The target is Autophagy-related protein 8, with this sequence: MSSFKSEYPFEKRKAESERICSQFENRVPVICERAEKSDIPEVDRRKYLVPADLTVGQFVYVIRRRIKLPAEKAIFIFVNDTLPPTAALMFAVYQEHKDKDGFLYVKYSGENTFGSEENQ

The starting nanobody, numbered sequentially along its chain, is: QVQLVESGGGLVQAGGSLRLSCAVSGRTFSDYAFGWFRQAPGKEREFVAGIDSSFDDTYVADSAKGRFTISRDNAKNSVYLQMDSLKPEDTALYYCAADARGGGWFPDEAGAYDYWGQGTQVTVSS

Structure prediction before any mutation:
């Protein structure tokens, strides 16, 4: 479960997503948090209002910059526990996977096996 | 409409602490996100810390991380910047800024802030 979702009531989250989307057309509201138990650095902020035509790969680069990840270290993003295609637009990911509160929830990890190791 | 007045600056020795205050007048303080920026002579204005409106999430620039803390007091319509372990390179004019529309989604972008204070000088001697 997202830390952001557990910290705030649904109605507060929905009100904010609706407000910010009404003010910034052509952007999608994203909550990006580190996956549990990953040793990759934590982002300095979790709320992102990304251009709708930004690709998933470009968004990954934004996160790399925020956590100052060395170029040799891997990073992966997950939406609903799956890796979205790097060439996909964030708008398309948002439309398919947005939460009922209006945010797109994204996890990032240094490992390409998000959720798999927890099924032992 | 909205006025921001910074105070609490001054001269302090390296390693010392200061607490800056930003008094905010006008309506709807609780709806605004706030940021602190600073500008040293000959340099571009840079982000120091921010606090959003809806969730009170805070953001601190790498140069200040672990040393500076932003907070807000909705009852007093005030924003604070607690500065600890001050260094000579922290010497600058410090500005409080308010983002009335964005809710803190662009905390480190000066262009996202609608209202600015006059600034308070912080001078850190070695």
């Amino acid at each position: 479960m997202s830390s952001f979702k557990s910290e705030y009531p649904f109605e507060k989250r929905k009100a904010e997503s609706e407000r910010i989307c009404s003010q910034f057309e052509n952007r999608v509201p994203v909550i990006c948090e580190r996956a549990e138990k990953s040793d990759i650095p934590e982002v300095d902020r979790r709320k992102y209002l990304v251009p709708a035509d930004l690709t998933v790969g470009q968004f990954v680069y934004v996160i790399r910059r925020r956590i100052k990840l060395p170029a040799e270290k891997a990073i992966f993003i997950f939406v609903n526990d799956t890796l979205p295609p790097t060439a996909a637009l964030m708008f398309a990911v948002y439309q398919e996977h947005k939460d009922k509160d209006g945010f797109l929830y994204v996890k990032y990890s240094g490992e390409n096996t998000f959720g798999s190791e927890e099924n032992q | 409409q909205v006025q921001l007045v910074e105070s609490g600056g001054g001269l302090v020795q390296a390693g010392g602490s200061l607490r800056l205050s930003c008094a905010v007048s006008g309506r709807t303080f609780s709806d605004y996100a706030f940021g602190w920026f600073r500008q040293a002579p000959g340099k571009e204005r840079e982000f120091v810390a921010g606090i959003d409106s809806s969730f009170d999430d805070t953001y601190v620039a790498d140069s200040a991380k672990g040393r500076f803390t932003i907070s807000r007091d909705n009852a007093k319509n005030s924003v604070y910047l607690q500065m600890d372990s001050l260094k000579p390179e922290d010497t600058a004019l410090y500005y409080c800024a308010a983002d009335a529309r964005g809710g803190g989604w662009f905390p480190d972008e000066a262009g996202a802030y609608d209202y600015w204070g006059q600034g308070t000088q912080v001078t850190v001697s070695s």

All structures and outcomes here come from computational prediction, and none has been measured in an assay.

The first trial changes the binder's Asp108 to Val, in CDR3. Predicted binding drops relative to the starting design, which is the reference until something beats it. Asp108 forms salt bridges with the target's Arg45 and Arg66, whereas valine can only rest against Arg66. Contacts also shift elsewhere, with the binder's Asp57 gaining a salt bridge to target Lys47 and its Asp62 losing one to target Lys68. The simplest reading is that a spot flanked by arginines suits a negative charge better than a small hydrocarbon.

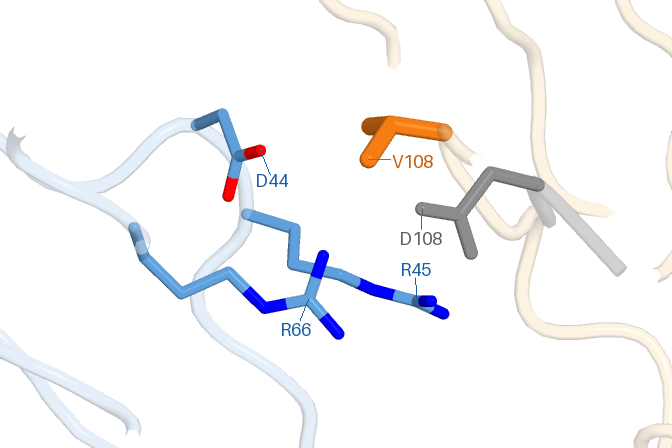
Asp108 to Val near the target's Asp44, Arg45 and Arg66, with the old side chain in gray, the new one in orange and target residues in blue. Only one of the repeated predictions is pictured each time, with dashes for its possible hydrogen bonds; some don't hold up in repeat predictions, and the text doesn't count them.

The second trial is Arg101 to Ala, also in CDR3. It is predicted to leave the nanobody binding less tightly. The backbone hydrogen bond to the target's Arg19 survives, and alanine picks up a contact with target Phe24. However, the binder's Phe106 loses its packing against target Phe24 and Arg27. Arg101 may therefore matter indirectly, by helping the loop hold its shape.

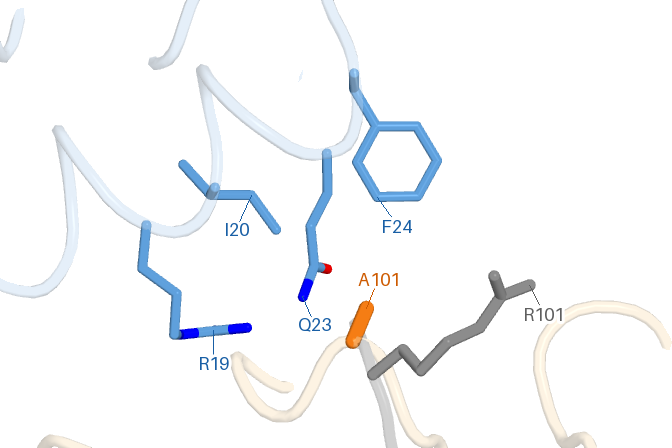
Arg101 to Ala, with the target's Arg19, Ile20, Gln23 and Phe24.

The third trial combines Phe55 to Pro in CDR2 with Phe106 to Tyr in CDR3. The model expects greatly diminished binding, and cannot place the nanobody with confidence. In the reference, Phe55 nestles among the target's Phe4, Tyr8, Lys12, Glu16 and Lys47, and its backbone hydrogen bonds to Tyr8. Phe106 lies against target Phe24, Arg27 and Leu49. Proline removes an aromatic ring and constrains the backbone, while tyrosine brings a hydroxyl to a largely greasy patch. Either could be responsible.

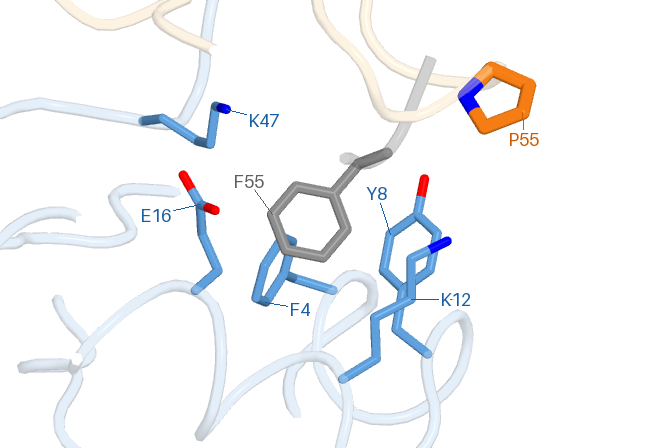
Phe55 to Pro, overlaid on the reference pose, with the target's Phe4, Tyr8, Lys12, Glu16 and Lys47.

The fourth trial pairs Arg101 to Glu with Gly103 to Tyr, both in CDR3. Predicted binding is far lower, with no reliable complex to inspect. Both original residues hydrogen bond through their backbones, Arg101 to the target's Arg19 and Gly103 to its Lys47. One mutation reverses a charge and the other puts a large ring where there was no side chain. Either might distort the loop, and this trial cannot separate them.

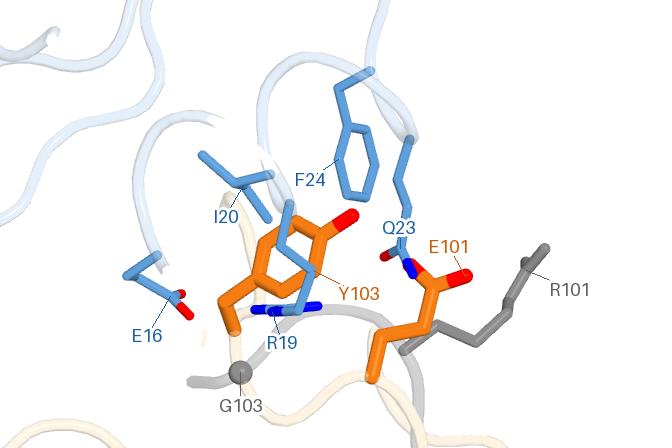
Arg101 to Glu and Gly103 to Tyr, overlaid on the reference pose, near the target's Glu16, Arg19, Ile20, Gln23 and Phe24.

The fifth trial changes Asp52 to Gln, in CDR2. Modelled binding falls steeply, and the nanobody's position becomes uncertain. Asp52 sits against the target's Lys47 and forms a salt bridge with it. Glutamine is longer and neutral, so it can offer hydrogen bonds but no opposing charge. That charge pair looks like an important anchor, though the added length may also play a part.

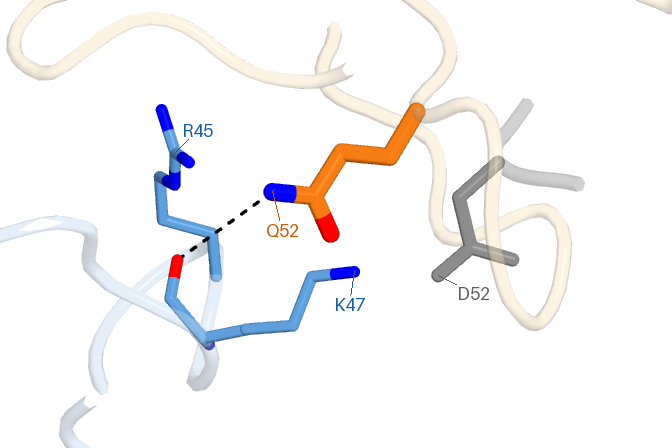
Asp52 to Gln, beside the target's Arg45 and Lys47.

The sixth trial is Gly103 to Met. This is expected to leave the nanobody binding much less tightly, and again no trustworthy pose emerges. Glycine takes up almost no room and can adopt backbone angles that other residues find costly. Either property could help CDR3 come close enough for its backbone hydrogen bond to the target's Lys47, and methionine has neither.

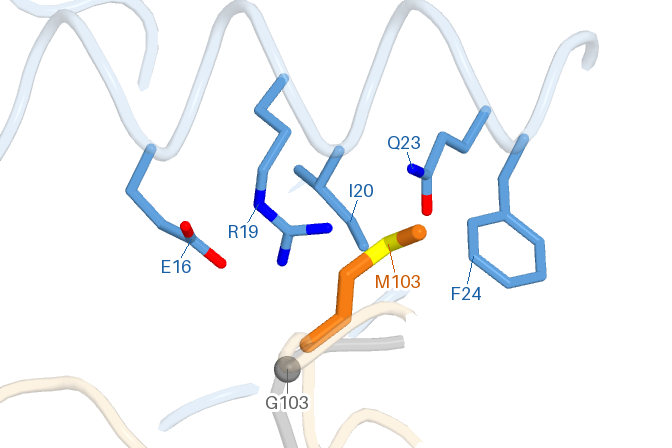
Gly103 to Met, overlaid on the reference pose, near the target's Glu16, Arg19, Ile20, Gln23 and Phe24.

The seventh trial makes two mutations in CDR2, Phe55 to Val and Tyr59 to Gln. The model expects sharply diminished binding and settles on no dependable arrangement. Valine is probably too short to fill the space Phe55 occupies beside the target's Phe4 and Tyr8. Glutamine, meanwhile, replaces a ring that leans on target Arg45. With both aromatic side chains gone at once, the loss cannot be assigned to one.

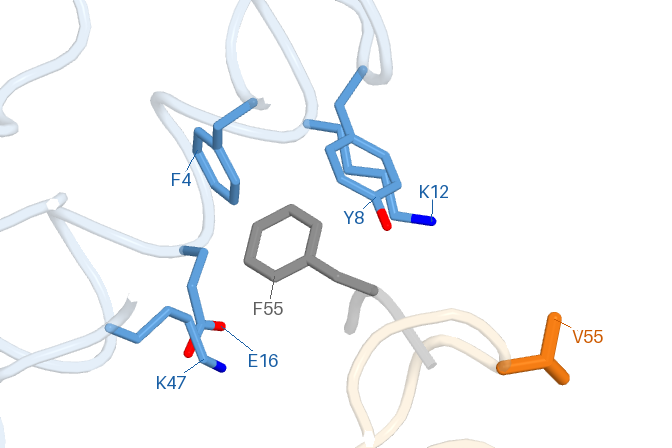
Phe55 to Val, overlaid on the reference pose, with the target's Phe4, Tyr8, Lys12, Glu16 and Lys47.

The eighth trial joins Phe55 to Met with Gly103 to Tyr. Predicted binding is far lower, and the docking is too uncertain to read new contacts from. The pair alters both the ring that sits by the target's Phe4 and Tyr8 and the glycine whose backbone meets target Lys47. Since methionine at 103 was enough to unsettle the complex, tyrosine there is a reasonable suspect.

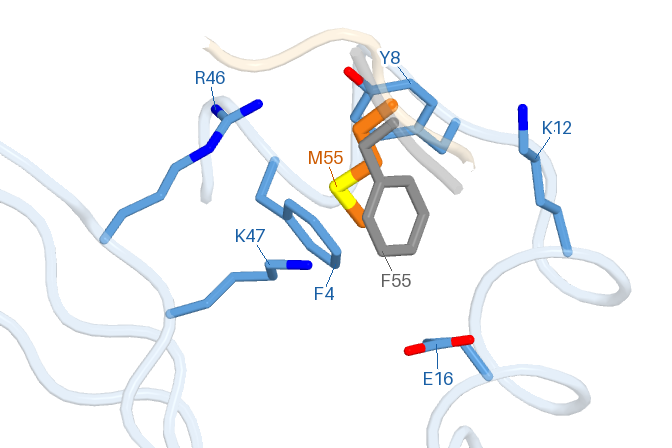
Phe55 to Met, overlaid on the reference pose, with the target's Phe4, Tyr8, Lys12, Glu16, Arg46 and Lys47.

The ninth trial takes Phe55 to Met alone. Predicted binding drops, though the complex holds together. Methionine keeps the contacts with the target's Phe4, Tyr8, Lys12 and Glu16, along with the backbone hydrogen bond to Tyr8. It reaches target Arg13 but gives up Lys47, and the binder's Ser54 no longer lies snugly against target Glu16. A flexible hydrophobic chain seems to be only a partial substitute for a flat ring. The milder loss also suggests that Gly103 to Tyr added much of the damage in the previous trial.

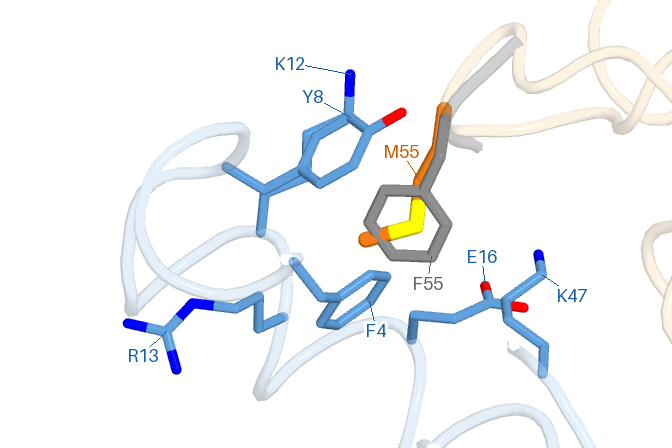
Phe55 to Met, among the target's Phe4, Tyr8, Lys12, Arg13, Glu16 and Lys47.

The tenth trial combines Phe55 to Ile with Phe106 to Thr. The nanobody is predicted to bind far less tightly, and the model finds no convincing placement for it. Smaller, branched side chains replace the ring beside the target's Phe4 and Tyr8 and the ring beside its Phe24 and Leu49. Both patches plausibly end up underfilled, although their separate costs are unknown.

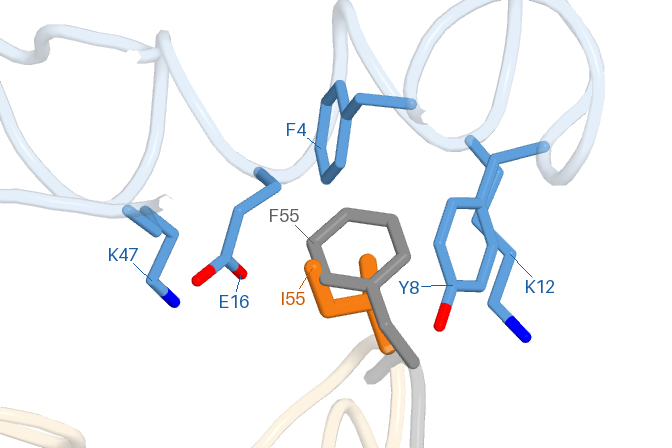
Phe55 to Ile, with the target's Phe4, Tyr8, Lys12, Glu16 and Lys47.

The eleventh trial changes Ser54 to Thr and Tyr59 to Leu, both in CDR2. The model expects improved binding, and this design becomes the reference. Threonine keeps serine's hydrogen bonds to the target's Lys12 and Glu16 and adds packing against Lys12. Leucine retains the contact with target Arg45 and also touches Asp44. Nearby, the binder's Phe55 now reaches target Arg13, and its Asp57 gains a salt bridge to target Lys47. The loop appears to seat more closely, but this trial alone cannot say which mutation is responsible.

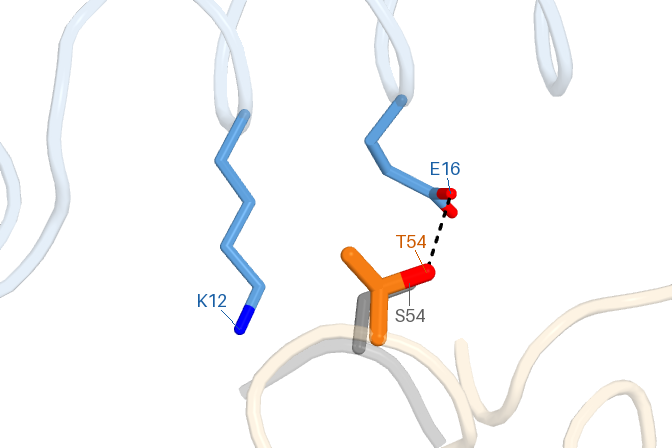
Ser54 to Thr, beside the target's Lys12 and Glu16.

The twelfth trial takes Thr54 back to Ser, leaving Leu59 in place. Predicted binding is steady, so the reference keeps its threonine. Serine gives up the packing against the target's Lys12 but preserves the hydrogen bonds, and the binder's framework residue Lys65 picks up a salt bridge with target Asp44. Threonine's extra methyl group seems to matter little, which points to Tyr59 to Leu as the main source of the preceding gain.

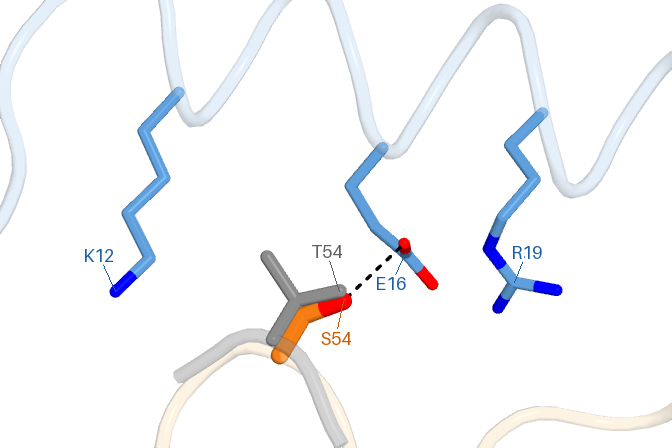
Thr54 to Ser, with the target's Lys12, Glu16 and Arg19.

The thirteenth trial is Phe106 to Glu. Modelled binding drops sharply, and the nanobody shifts on the target. Glutamate abandons the patch formed by the target's Phe24, Arg27 and Leu49 and forms a salt bridge with target Arg65. The binder's Asp52 gains a bridge to target Arg45, but its Asp57 loses the one to Lys47 and its Trp105 loses a hydrogen bond to Glu16. The binder's Arg101 also ends up near the like-charged target Arg27. New charge pairs apparently do not make up for a lost hydrophobic anchor.

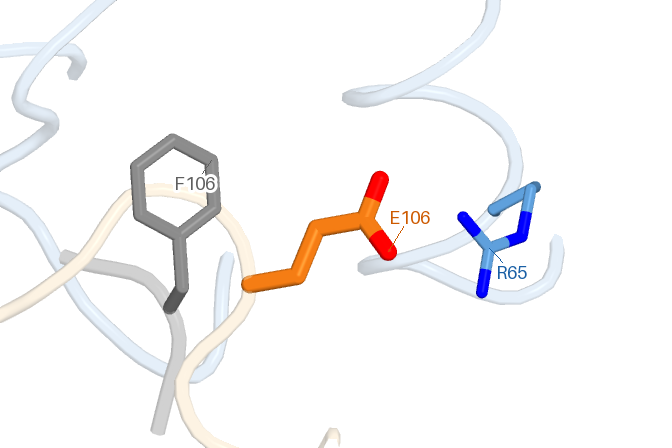
Phe106 to Glu with the target's Arg65, showing the old binder overlaid on the new pose.

The fourteenth trial changes Asp57 to Glu, in CDR2. The nanobody is predicted to bind more tightly, and the mutation joins Thr54 and Leu59 in a new reference. Glutamate keeps the salt bridges to the target's Arg46 and Lys47 and the hydrogen bond to Tyr8. Its extra methylene group also lets it lie against Tyr8, which may explain the gain. That gain comes even though the like-charged target Glu7 remains close and the binder's Asp108 loses its bridge to target Arg45.

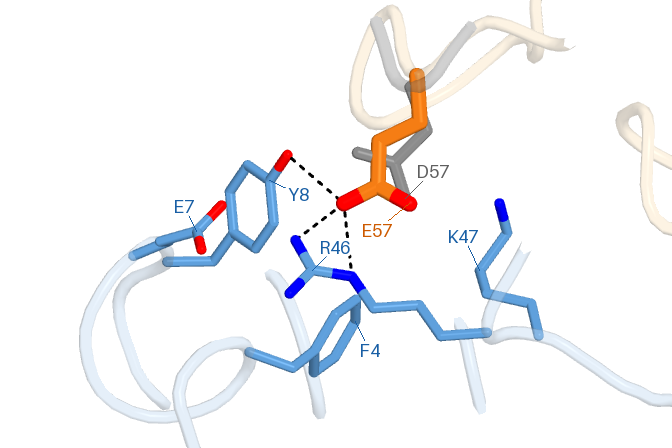
Asp57 to Glu, among the target's Phe4, Glu7, Tyr8, Arg46 and Lys47.

The fifteenth trial pairs Asp52 to Glu with Phe106 to Gln. The model expects diminished binding. Glu52 preserves the salt bridge with the target's Lys47 and rests against that side chain. Gln106 only grazes target Arg27 and Arg45, leaving Phe24 and Leu49 without the ring that covered them. The contacts make position 106 the likelier cause, though neither mutation is tested alone.

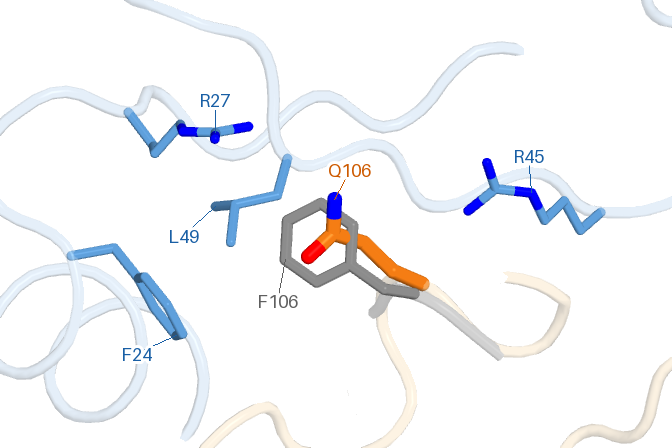
Phe106 to Gln, with the target's Phe24, Arg27, Arg45 and Leu49.

The sixteenth trial is Gly103 to Ser. Predicted binding is lower. In the current reference, Gly103 just brushes the target's Arg19. Serine makes a hydrogen bond to that residue, and the binder's Arg101 gains a contact with target Phe24, so the contacts do not explain the loss. Taken with the methionine and tyrosine variants, it suggests that the loop depends on glycine's small size or backbone freedom.

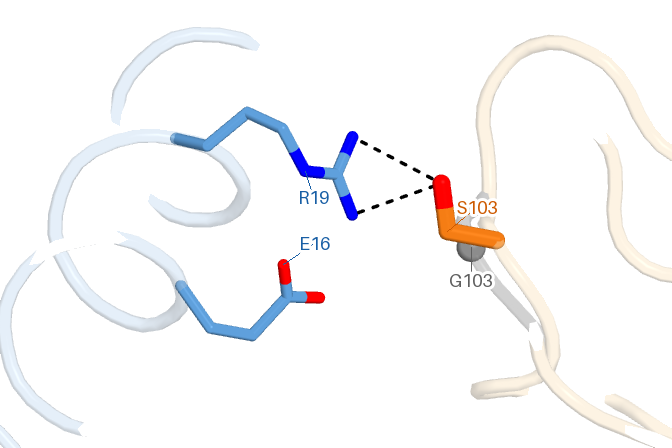
Gly103 to Ser, near the target's Glu16 and Arg19.

The seventeenth trial combines Ser53 to Gly with Thr54 to Ser, in CDR2. Computed binding drops. Ser53 lightly touches the target's Arg19, while glycine makes no lasting contact. Ser54 keeps the hydrogen bonds to target Lys12 and Glu16 but no longer packs against Lys12, and the binder's Glu57 loses its salt bridge to target Lys47. Because Thr54 to Ser made little difference in the previous reference, the glycine is the likelier cause, perhaps by loosening the loop.

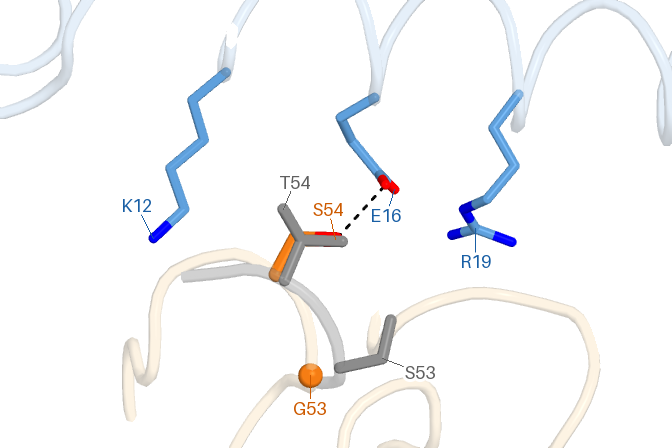
Ser53 to Gly and Thr54 to Ser, with the target's Lys12, Glu16 and Arg19.

The eighteenth trial changes Thr54 to Gln and Glu57 to Met. This is expected to leave the nanobody binding far less tightly, with no credible pose. Glutamine puts a longer side chain where a compact one fits against the target's Lys12 and Glu16. Methionine removes the charge that pairs with target Arg46 and Lys47. Crowding, lost salt bridges or both could account for the result.

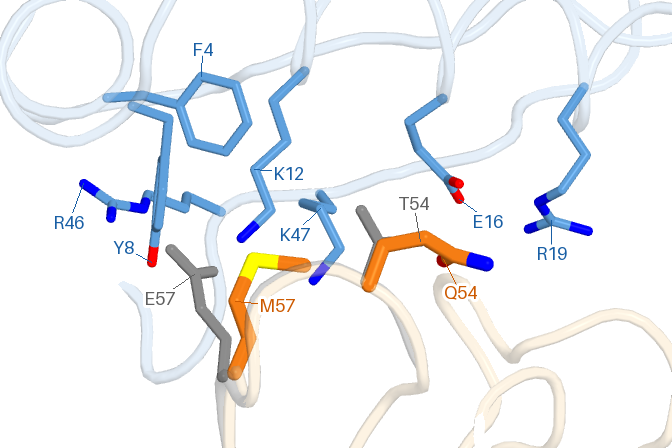
Thr54 to Gln and Glu57 to Met, overlaid on the reference pose, with the target's Tyr8, Lys12, Glu16, Arg46 and Lys47.

The best design is the one from the fourteenth trial, carrying Ser54 to Thr, Asp57 to Glu and Tyr59 to Leu. Its predicted binding is far better than that of the starting design, and its interface is modelled with confidence.

Its sequence is: QVQLVESGGGLVQAGGSLRLSCAVSGRTFSDYAFGWFRQAPGKEREFVAGIDSTFDETLVADSAKGRFTISRDNAKNSVYLQMDSLKPEDTALYYCAADARGGGWFPDEAGAYDYWGQGTQVTVSS

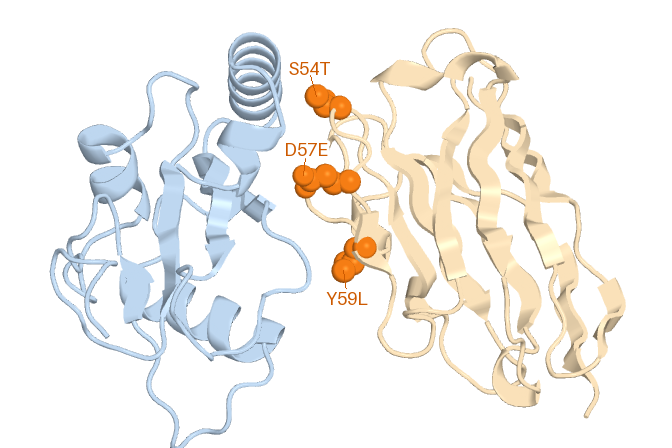
The whole final complex, with the target in pale blue, the binder in pale orange and the side chains that differ from the start as orange spheres.

For this target, the predictions favor aromatic anchors surrounded by acidic side chains. The binder's Phe55 fills the site around target Phe4 and Tyr8, and its Phe106 covers target Phe24, Arg27 and Leu49. The binder's Trp105 lies among target Ile20, Pro29, Lys47, Tyr48, Leu49 and Phe103. It looks central, although no trial tests it. Around these rings, the target's basic residues are best met by Asp52 for Lys47, Glu57 for Arg46 and Lys47, and Asp108 for Arg66. Glutamate's longer reach is preferred at 57, where it also lies along target Tyr8.

Elsewhere on the binder, the predictions favor a small hydroxyl-bearing residue at 54, leucine at 59 against target Asp44, and keeping Arg101, Gly103 and probably Ser53, which may support the shapes of their loops. They argue against shrinking the aromatic anchors or making them polar, neutralizing the acids, and adding a side chain at 103, even one that brings a new hydrogen bond.